Q: Which part of the target does the binder cover? The target is a macro domain-containing protein, and the binder is a 70-residue minibinder.

Target sequence: MTSKVTDIFVFGSNLAGIHGAGAARFAVLHHGAIYGRGIGIQGRSYGIPTKGWKIETLPLEEISGYVERFKEFARSNPDWTFYITPIGCGLAGYKRPQIRPMFDGMPENCRFAETWEDADL

Starting binder: QNIEELKEHIKGMIEMIEDKELAEELRQMFKNLPYEEVKKKLEELIKKRSGQTRRILKNLVILVEIIIEQ

The predicted pose of the binder on its target:
Amino acid sequence: MTSKVTDIFVFGSNLAGIHGAGAARFAVLHHGAIYGRGIGIQGRSYGIPTKGWKIETLPLEEISGYVERFKEFARSNPDWTFYITPIGCGLAGYKRPQIRPMFDGMPENCRFAETWEDADL
Amino acid sequence: QNIEELKEHIKGMIEMIEDKELAEELRQMFKNLPYEEVKKKLEELIKKRSGQTRRILKNLVILVEIIIEQ
Repeated sequence: MTSKVTDIFVFGSNLAGIHGAGAARFAVLHHGAIYGRGIGIQGRSYGIPTKGWKIETLPLEEISGYVERFKEFARSNPDWTFYITPIGCGLAGYKRPQIRPMFDGMPENCRFAETWEDADL
Repeated sequence: QNIEELKEHIKGMIEMIEDKELAEELRQMFKNLPYEEVKKKLEELIKKRSGQTRRILKNLVILVEIIIEQ
């Protein structure tokens, strides 16, 4: 039996799937993100909403719920590797220490992308 | 008041349209017309397009609606 590892770019999205800026635009350009899809797997990427239907910043508790959905998805796809960007820390305005603990308990097939180490915090 | 973020999304999405004549038409519409008129023209264009282009046009309508409501 042959396993194929697929690398999945995990980015902060808005619920409307408007991927015109930031990491969402990068996901369309390079990882197959789908215009109009705000949540979940799309091409070789996964959208975790951090902004709502009108591009407004979501509360932390709502983002945390979407992160839990992501972790369950990742657990269900152990042959894939998920590279998690600092969602919510760009235009949504949160700081990395507010977001990073949401990923506690993530499965072994998840990695924090190197962009967590940028000086933007 | 996040109008600059909305405009950045508009610019980025127009850049992704494969039909470059359509992309330029859209740039001229946003430059020269009030947003209510841009919305009406986008809705007509949607009827004639499919695939990724149609999805982009639908997202542009949403962005224009948000701007109008500001």

A: It covers a surface made mostly of loops. Binder helices 1 and 4 lie across the target's I18, G20, A21, Y35, I55 and L91, and form salt bridges with its R25, K51 and K54. All structures and binding effects described here are computed predictions, not laboratory measurements. Each round starts from the parent, the best design so far, which is replaced only when a variant improves on it.

Q: Would the I66L variant be preferred over the parent for engaging the target?

A: No, the parent is predicted to bind better. Isoleucine and leucine both rest against target K54 from helix 4, and the variant even adds a contact between binder M16 and target V28. The contacts do not explain the loss.

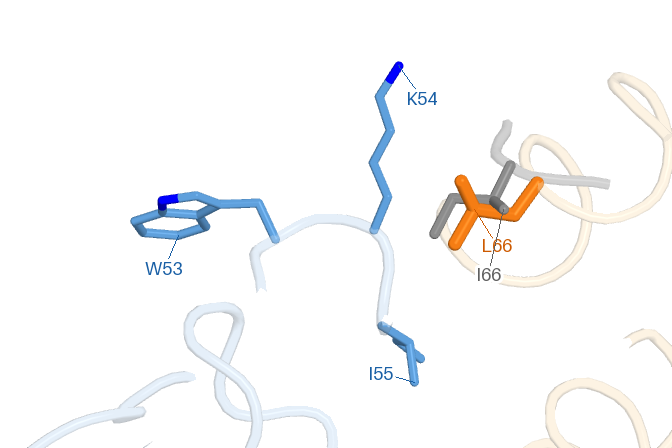
I66L is shown beside target W53, K54 and I55, with the old side chain gray, the new one orange and target residues blue. Dashes in these pictures mark polar contacts in a single prediction; the text follows the consensus of the predictions, so the two can differ.

Q: Would swapping the parent for H9Y improve binding?

A: No, it is a large predicted setback. On helix 1, binder H9 lies against target I18, G20 and A21 and hydrogen-bonds to the backbone of the latter two. Tyrosine extends the packing to target I55 and L91 but makes neither bond. Its larger ring may fit poorly against this loop.

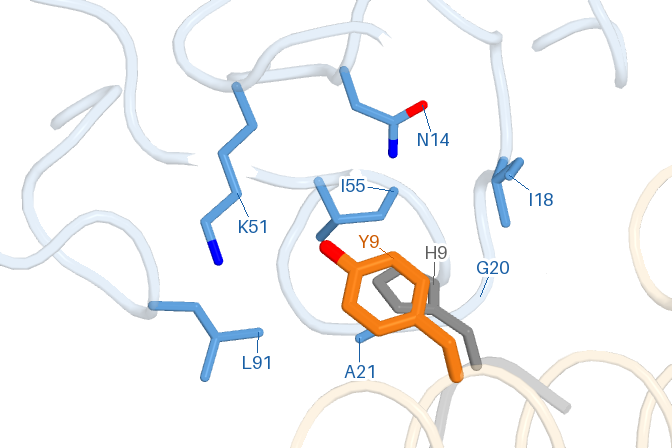
H9Y is shown with target I18, G20, A21, I55 and L91.

Q: True or false: G12D would outperform the parent in binding the target.

A: False, it is expected to underperform badly. Binder G12, on helix 1, only grazes target G20 and R25. The aspartate variant cannot be placed reliably, so its contacts are unknown. There may be too little room for a charged side chain here.

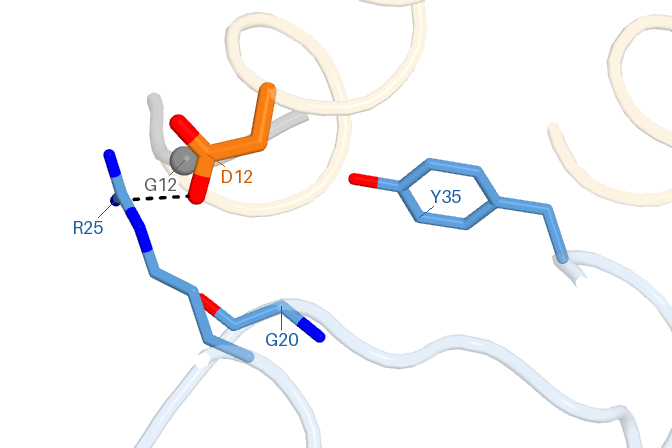
G12D is shown near target G20, R25 and Y35.

Q: Does M16G reduce how well the binder holds onto the target?

A: No, the predicted hold becomes firmer. Binder M16 leans on target L29 and Y35, whereas glycine just brushes Y35. Meanwhile, binder M13 gains contact with target H19, and binder R55 hydrogen-bonds to the backbone of target Y35. Removing bulk from helix 1 may let these residues settle closer. M16G is carried forward.

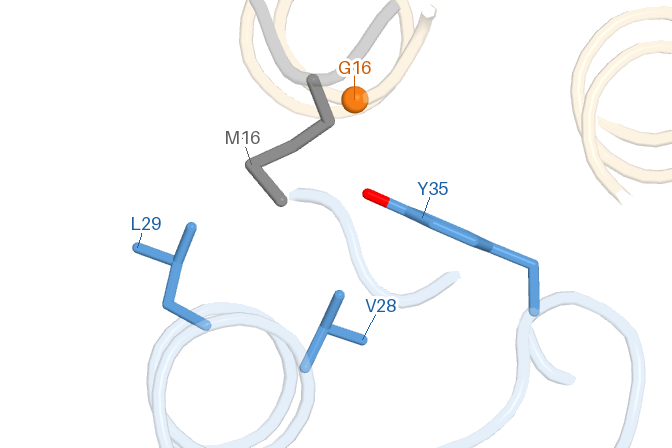
M16G is shown with target V28, L29 and Y35.

Q: Would H9A be preferred over this new parent?

A: No, the parent binds better in the prediction. Its H9 now hydrogen-bonds to the backbone of target I18, G20 and A21, and packs against these and I55. Alanine retains only a faint touch on target G20. The salt bridge from binder E5 to target K51 also goes, as does binder E8's contact with target A21. Alanine seems too small to fill the site.

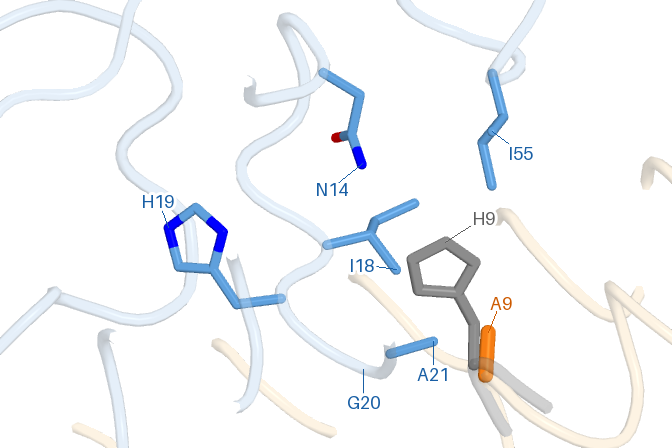
H9A is shown with target I18, G20, A21 and I55.

Q: Would exchanging the parent for E15K be an improvement?

A: No, a major setback is predicted. On helix 1, binder E15 forms a salt bridge with target R25, and lysine puts a positive charge beside that arginine. Binder H9 also loses its packing against target I18 and its bonds to the G20 and A21 backbone. Repulsion plausibly disturbs the seating of the helix.

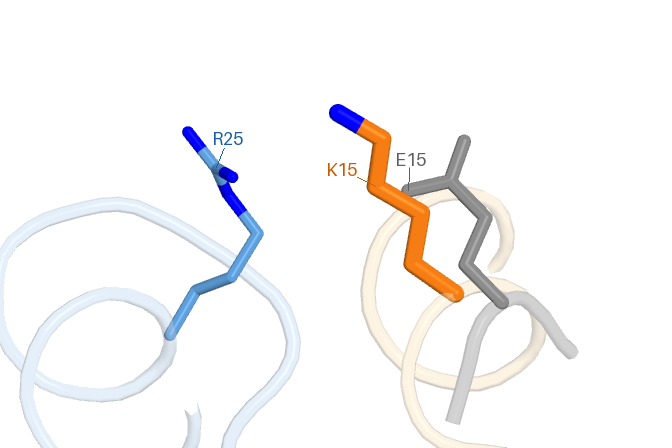
E15K is shown beside target R25.

Q: True or false: H9M would bind better than the parent.

A: False, the two are predicted to tie. Methionine keeps contact with target I18 and I55 but gives up G20, A21 and all of histidine's backbone hydrogen bonds. Those bonds appear dispensable when a flexible nonpolar side chain fits the space. The parent keeps H9.

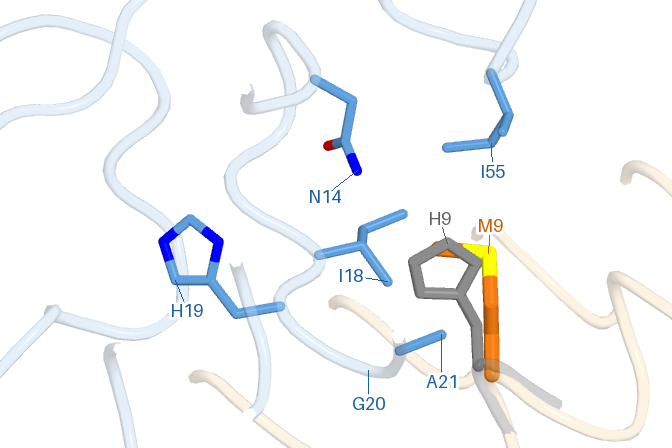
H9M is shown among target I18, G20, A21 and I55.

Q: Does N59L weaken the binder's hold?

A: No, the modelled hold strengthens. On helix 4, binder N59 touches target I18 and hydrogen-bonds to the backbone of A16. Leucine gives up that bond and lies against target I18, Y35 and G36. Binder E5 and L6 also gain packing with target I55, and binder E15 with target R25. The site may be better off without a polar group, which is costly to remove from water. N59L joins M16G in the parent.

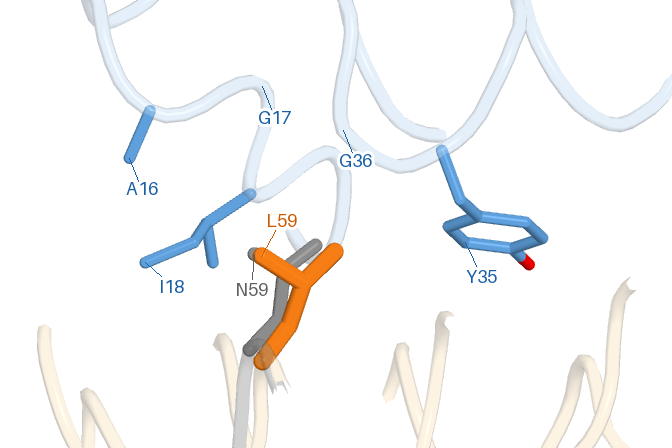
N59L is shown with target A16, I18, Y35 and G36.

Q: Would H9Q be favored over that parent for engaging the target?

A: No, neither is predicted to bind better. Glutamine keeps histidine's packing against target I18 and G20 and its backbone bonds to G20 and A21. The bond to target I18 and the packing against A21 disappear, along with binder E15's packing against target R25. The amide seems an adequate stand-in for the ring, but H9 stays.

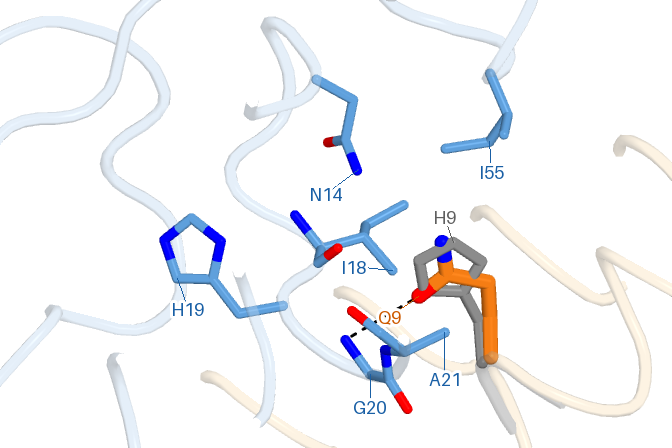
H9Q is shown beside target I18, G20 and A21.

Q: Would replacing the parent with L59F improve binding?

A: No, the computed setback is large. Phenylalanine meets target I18, Y35 and G36 just as leucine does, but binder I62 loses target I18, and binder E8 loses target A21. The bulky ring may prop the two surfaces apart.

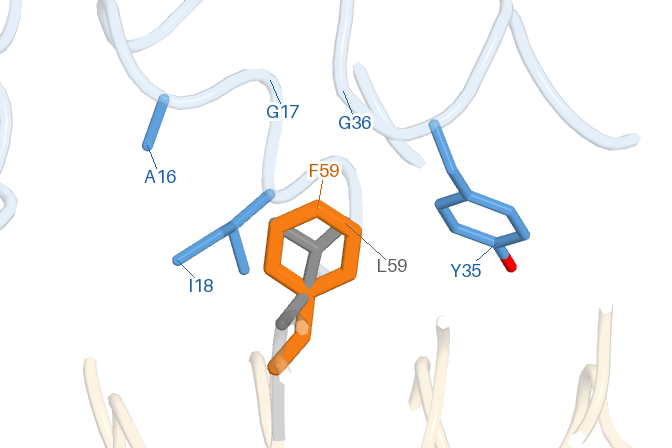
L59F is shown with target I18, Y35 and G36.

Q: True or false: L59D would outperform the parent.

A: False, its predicted binding is far worse. Aspartate keeps contact with target I18 and Y35 and adds a hydrogen bond to Y35, but no longer reaches G36. Binder M13, E15 and I62 lose their packing against target G20, R25 and I18, respectively. Burying a charge probably costs more than the new bond repays.

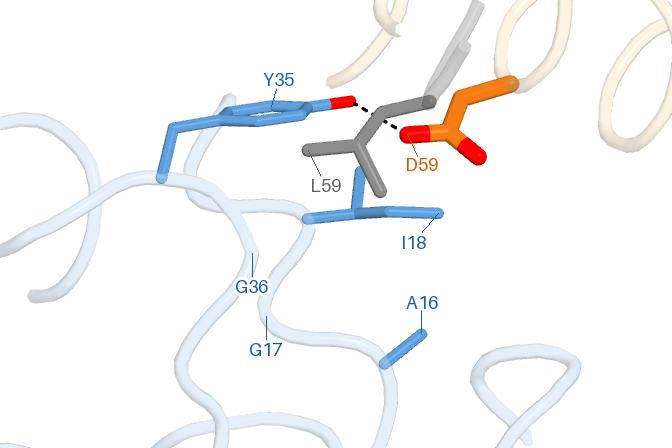
L59D is shown near target I18, Y35 and G36.

Q: Does L59I loosen the hold on the target?

A: Yes, the predicted hold is greatly reduced. Isoleucine still touches target I18 and Y35 but misses G36, and binder M13 and I62 both lose target I18. It matches leucine in size but branches closer to the backbone, so shape is the likely problem.

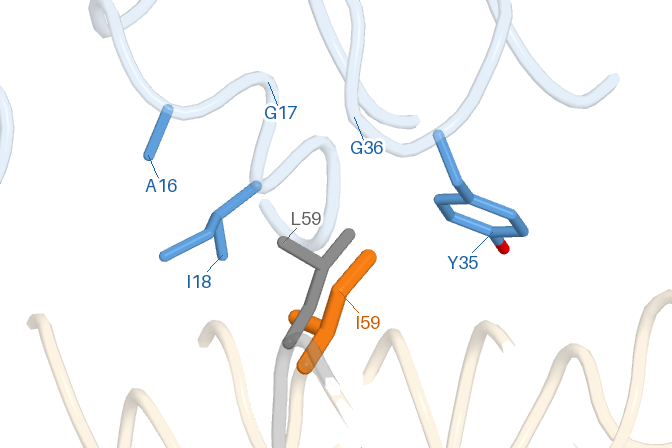
L59I is shown beside target I18, Y35 and G36.

Q: Would I66F be preferred to the parent?

A: No, the parent is expected to bind far better. Phenylalanine preserves the contact with target K54, yet further along helix 4, binder L59 loses target G36 and binder I62 loses target I18. The ring may shift the helix. Since leucine also falls short, this position seems to favor isoleucine's particular shape.

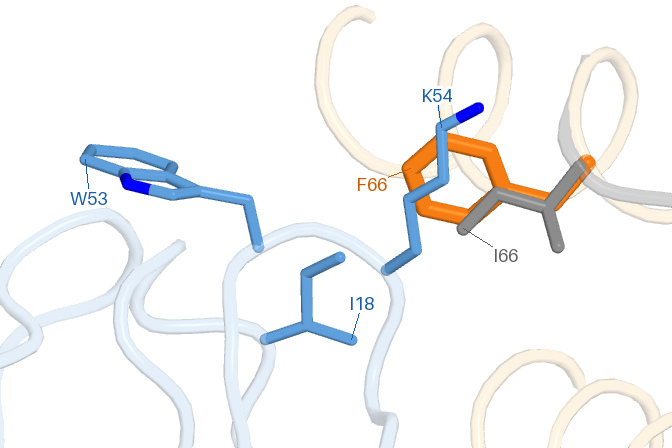
I66F is shown with target I18, W53 and K54.

Q: Would swapping the parent for E8M give a better binder?

A: No, it is a lateral change in the prediction. On helix 1, glutamate rests against target A21, while methionine reaches target L91 instead. One contact seems to be worth about as much as the other, and the parent keeps E8.

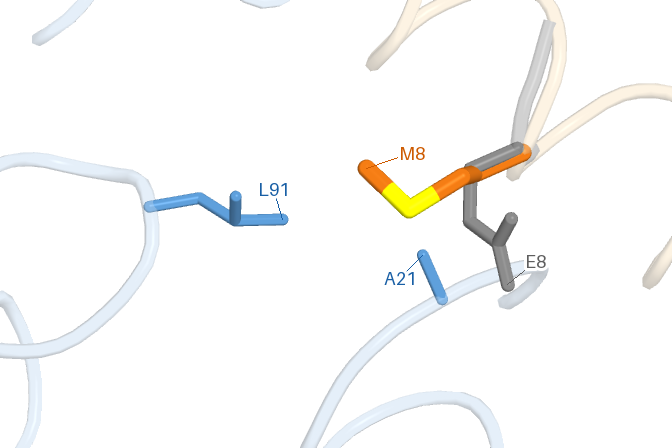
E8M is shown with target A21 and L91.

Q: True or false: E15W would beat the parent at binding the target.

A: False, the computed result is a tie. Glutamate's salt bridge and packing with target R25 give way to glancing contacts with R25 and L29. The bridge therefore looks optional, which suggests that lysine's trouble here comes mainly from its positive charge. Binder E15 remains.

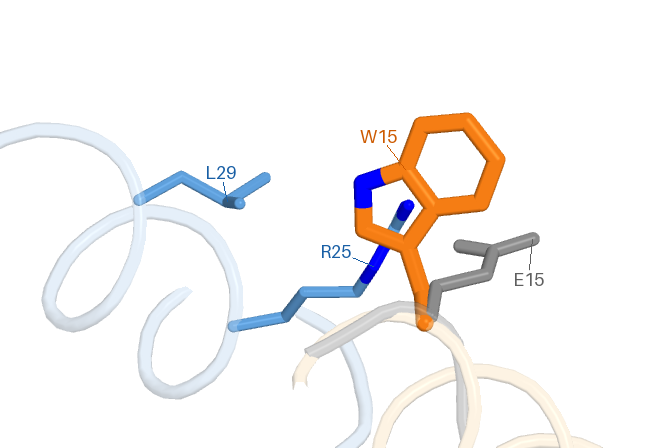
E15W is shown near target R25 and L29.

Q: Does L63D reduce the binder's grip?

A: Yes, the predicted grip is much weaker. Binder L63, on helix 4, sits against target I18. The aspartate variant has no dependable modelled arrangement, so its contacts cannot be read. A charge probably suits this hydrophobic spot poorly, and it could also unsettle the binder's fold.

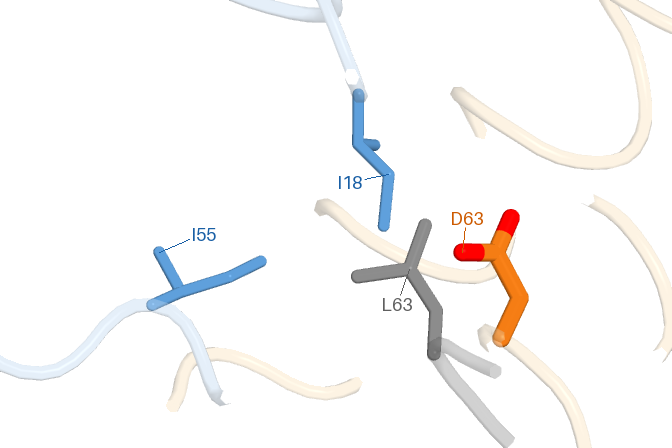
L63D is shown with target I18 and I55.

Q: Would L59G be preferred over the parent for engaging the target?

A: Yes, it is predicted to bind better. Leucine's contacts with target I18, Y35 and G36 shrink to a light touch on I18. Binder Q1 gains target I55, while binder E5 loses it and binder E15 stops packing against target R25. These contacts do not readily explain the gain. Perhaps leucine is simply the best accommodated of the side chains tried, and having none makes the fit easier still. L59G is carried forward.

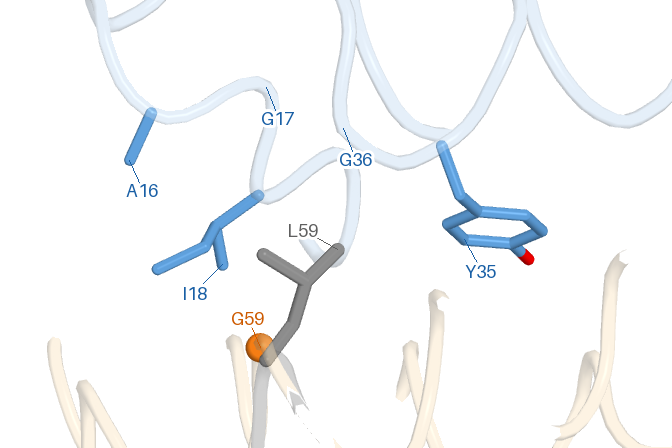
L59G is shown with target A16, I18, Y35 and G36.

Q: Would trading this parent for I62Q improve binding?

A: No, the prediction is a sideways move. Glutamine lies against target I18 from helix 4, as isoleucine does, and binder E5 regains target I55. Keeping the contact may matter more here than having a wholly nonpolar side chain. The parent retains I62.

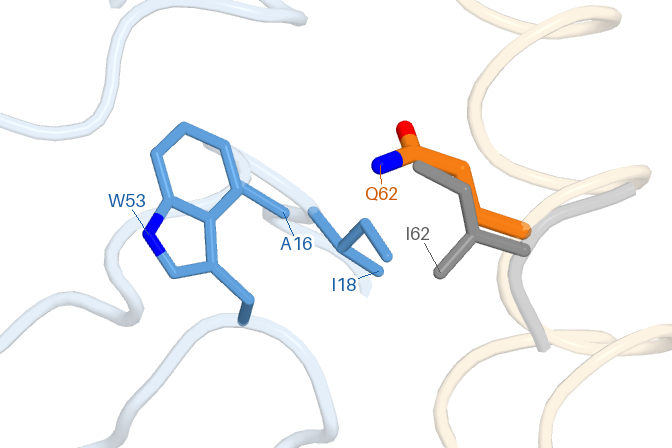
I62Q is shown beside target A16, I18 and W53.

Q: True or false: E15D would outperform the parent.

A: False, they are expected to bind about equally. Aspartate is shorter than glutamate but forms the same salt bridge with target R25, so either length seems to serve. The parent is unchanged.

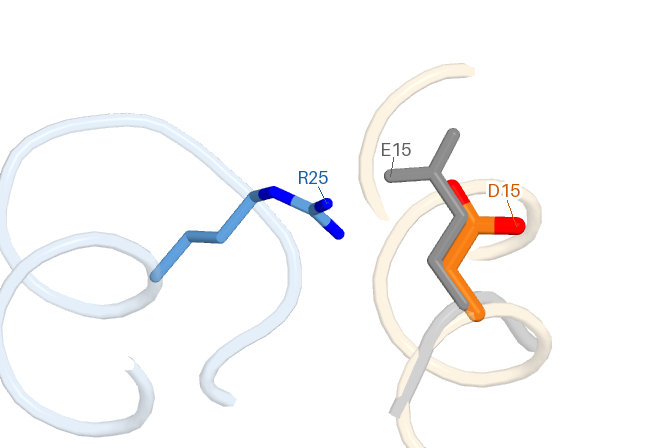
E15D is shown next to target R25.

Q: Which design is best overall?

A: It is M16G/N59G, with the second glycine reached by way of leucine. It is predicted to bind far better than the starting design, and its interface is modelled with confidence.

Final binder: QNIEELKEHIKGMIEGIEDKELAEELRQMFKNLPYEEVKKKLEELIKKRSGQTRRILKGLVILVEIIIEQ

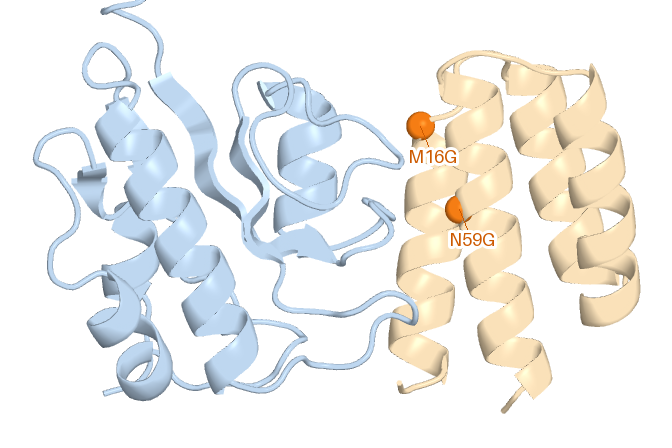
The final complex is shown with the target pale blue, the binder pale orange and the M16G/N59G positions as orange spheres.

Q: What does this target want from a binder?

A: The predictions favor two helices fitted closely around the target's I18 and Y35. Binder M13 touches both. Binder I62 and L63 cover target I18, with glutamine tolerated at 62. Binder Q52, R55 and I56 gather around target Y35, although no substitution tests them. Binder position 9 needs a medium-sized side chain by the target loop from I18 to A21: histidine, glutamine and methionine serve, while alanine and tyrosine fall short.

Glycine is the favored residue among those tried at binder positions 16 and 59, possibly because it leaves room for the rest of the interface. Isoleucine is favored at binder position 66, against target K54. Binder E5, E15 and E69 pair with target K51, R25 and K54, respectively. Only position 15 is tested among these, and it also accepts aspartate or tryptophan.

The predictions argue against a positive charge facing target R25, aspartate at binder positions 12, 59 or 63, larger aromatic rings at 9, 59 or 66, and isoleucine at 59. They favor a side chain that fits its space and leaves its neighbors seated, even when it makes fewer contacts itself.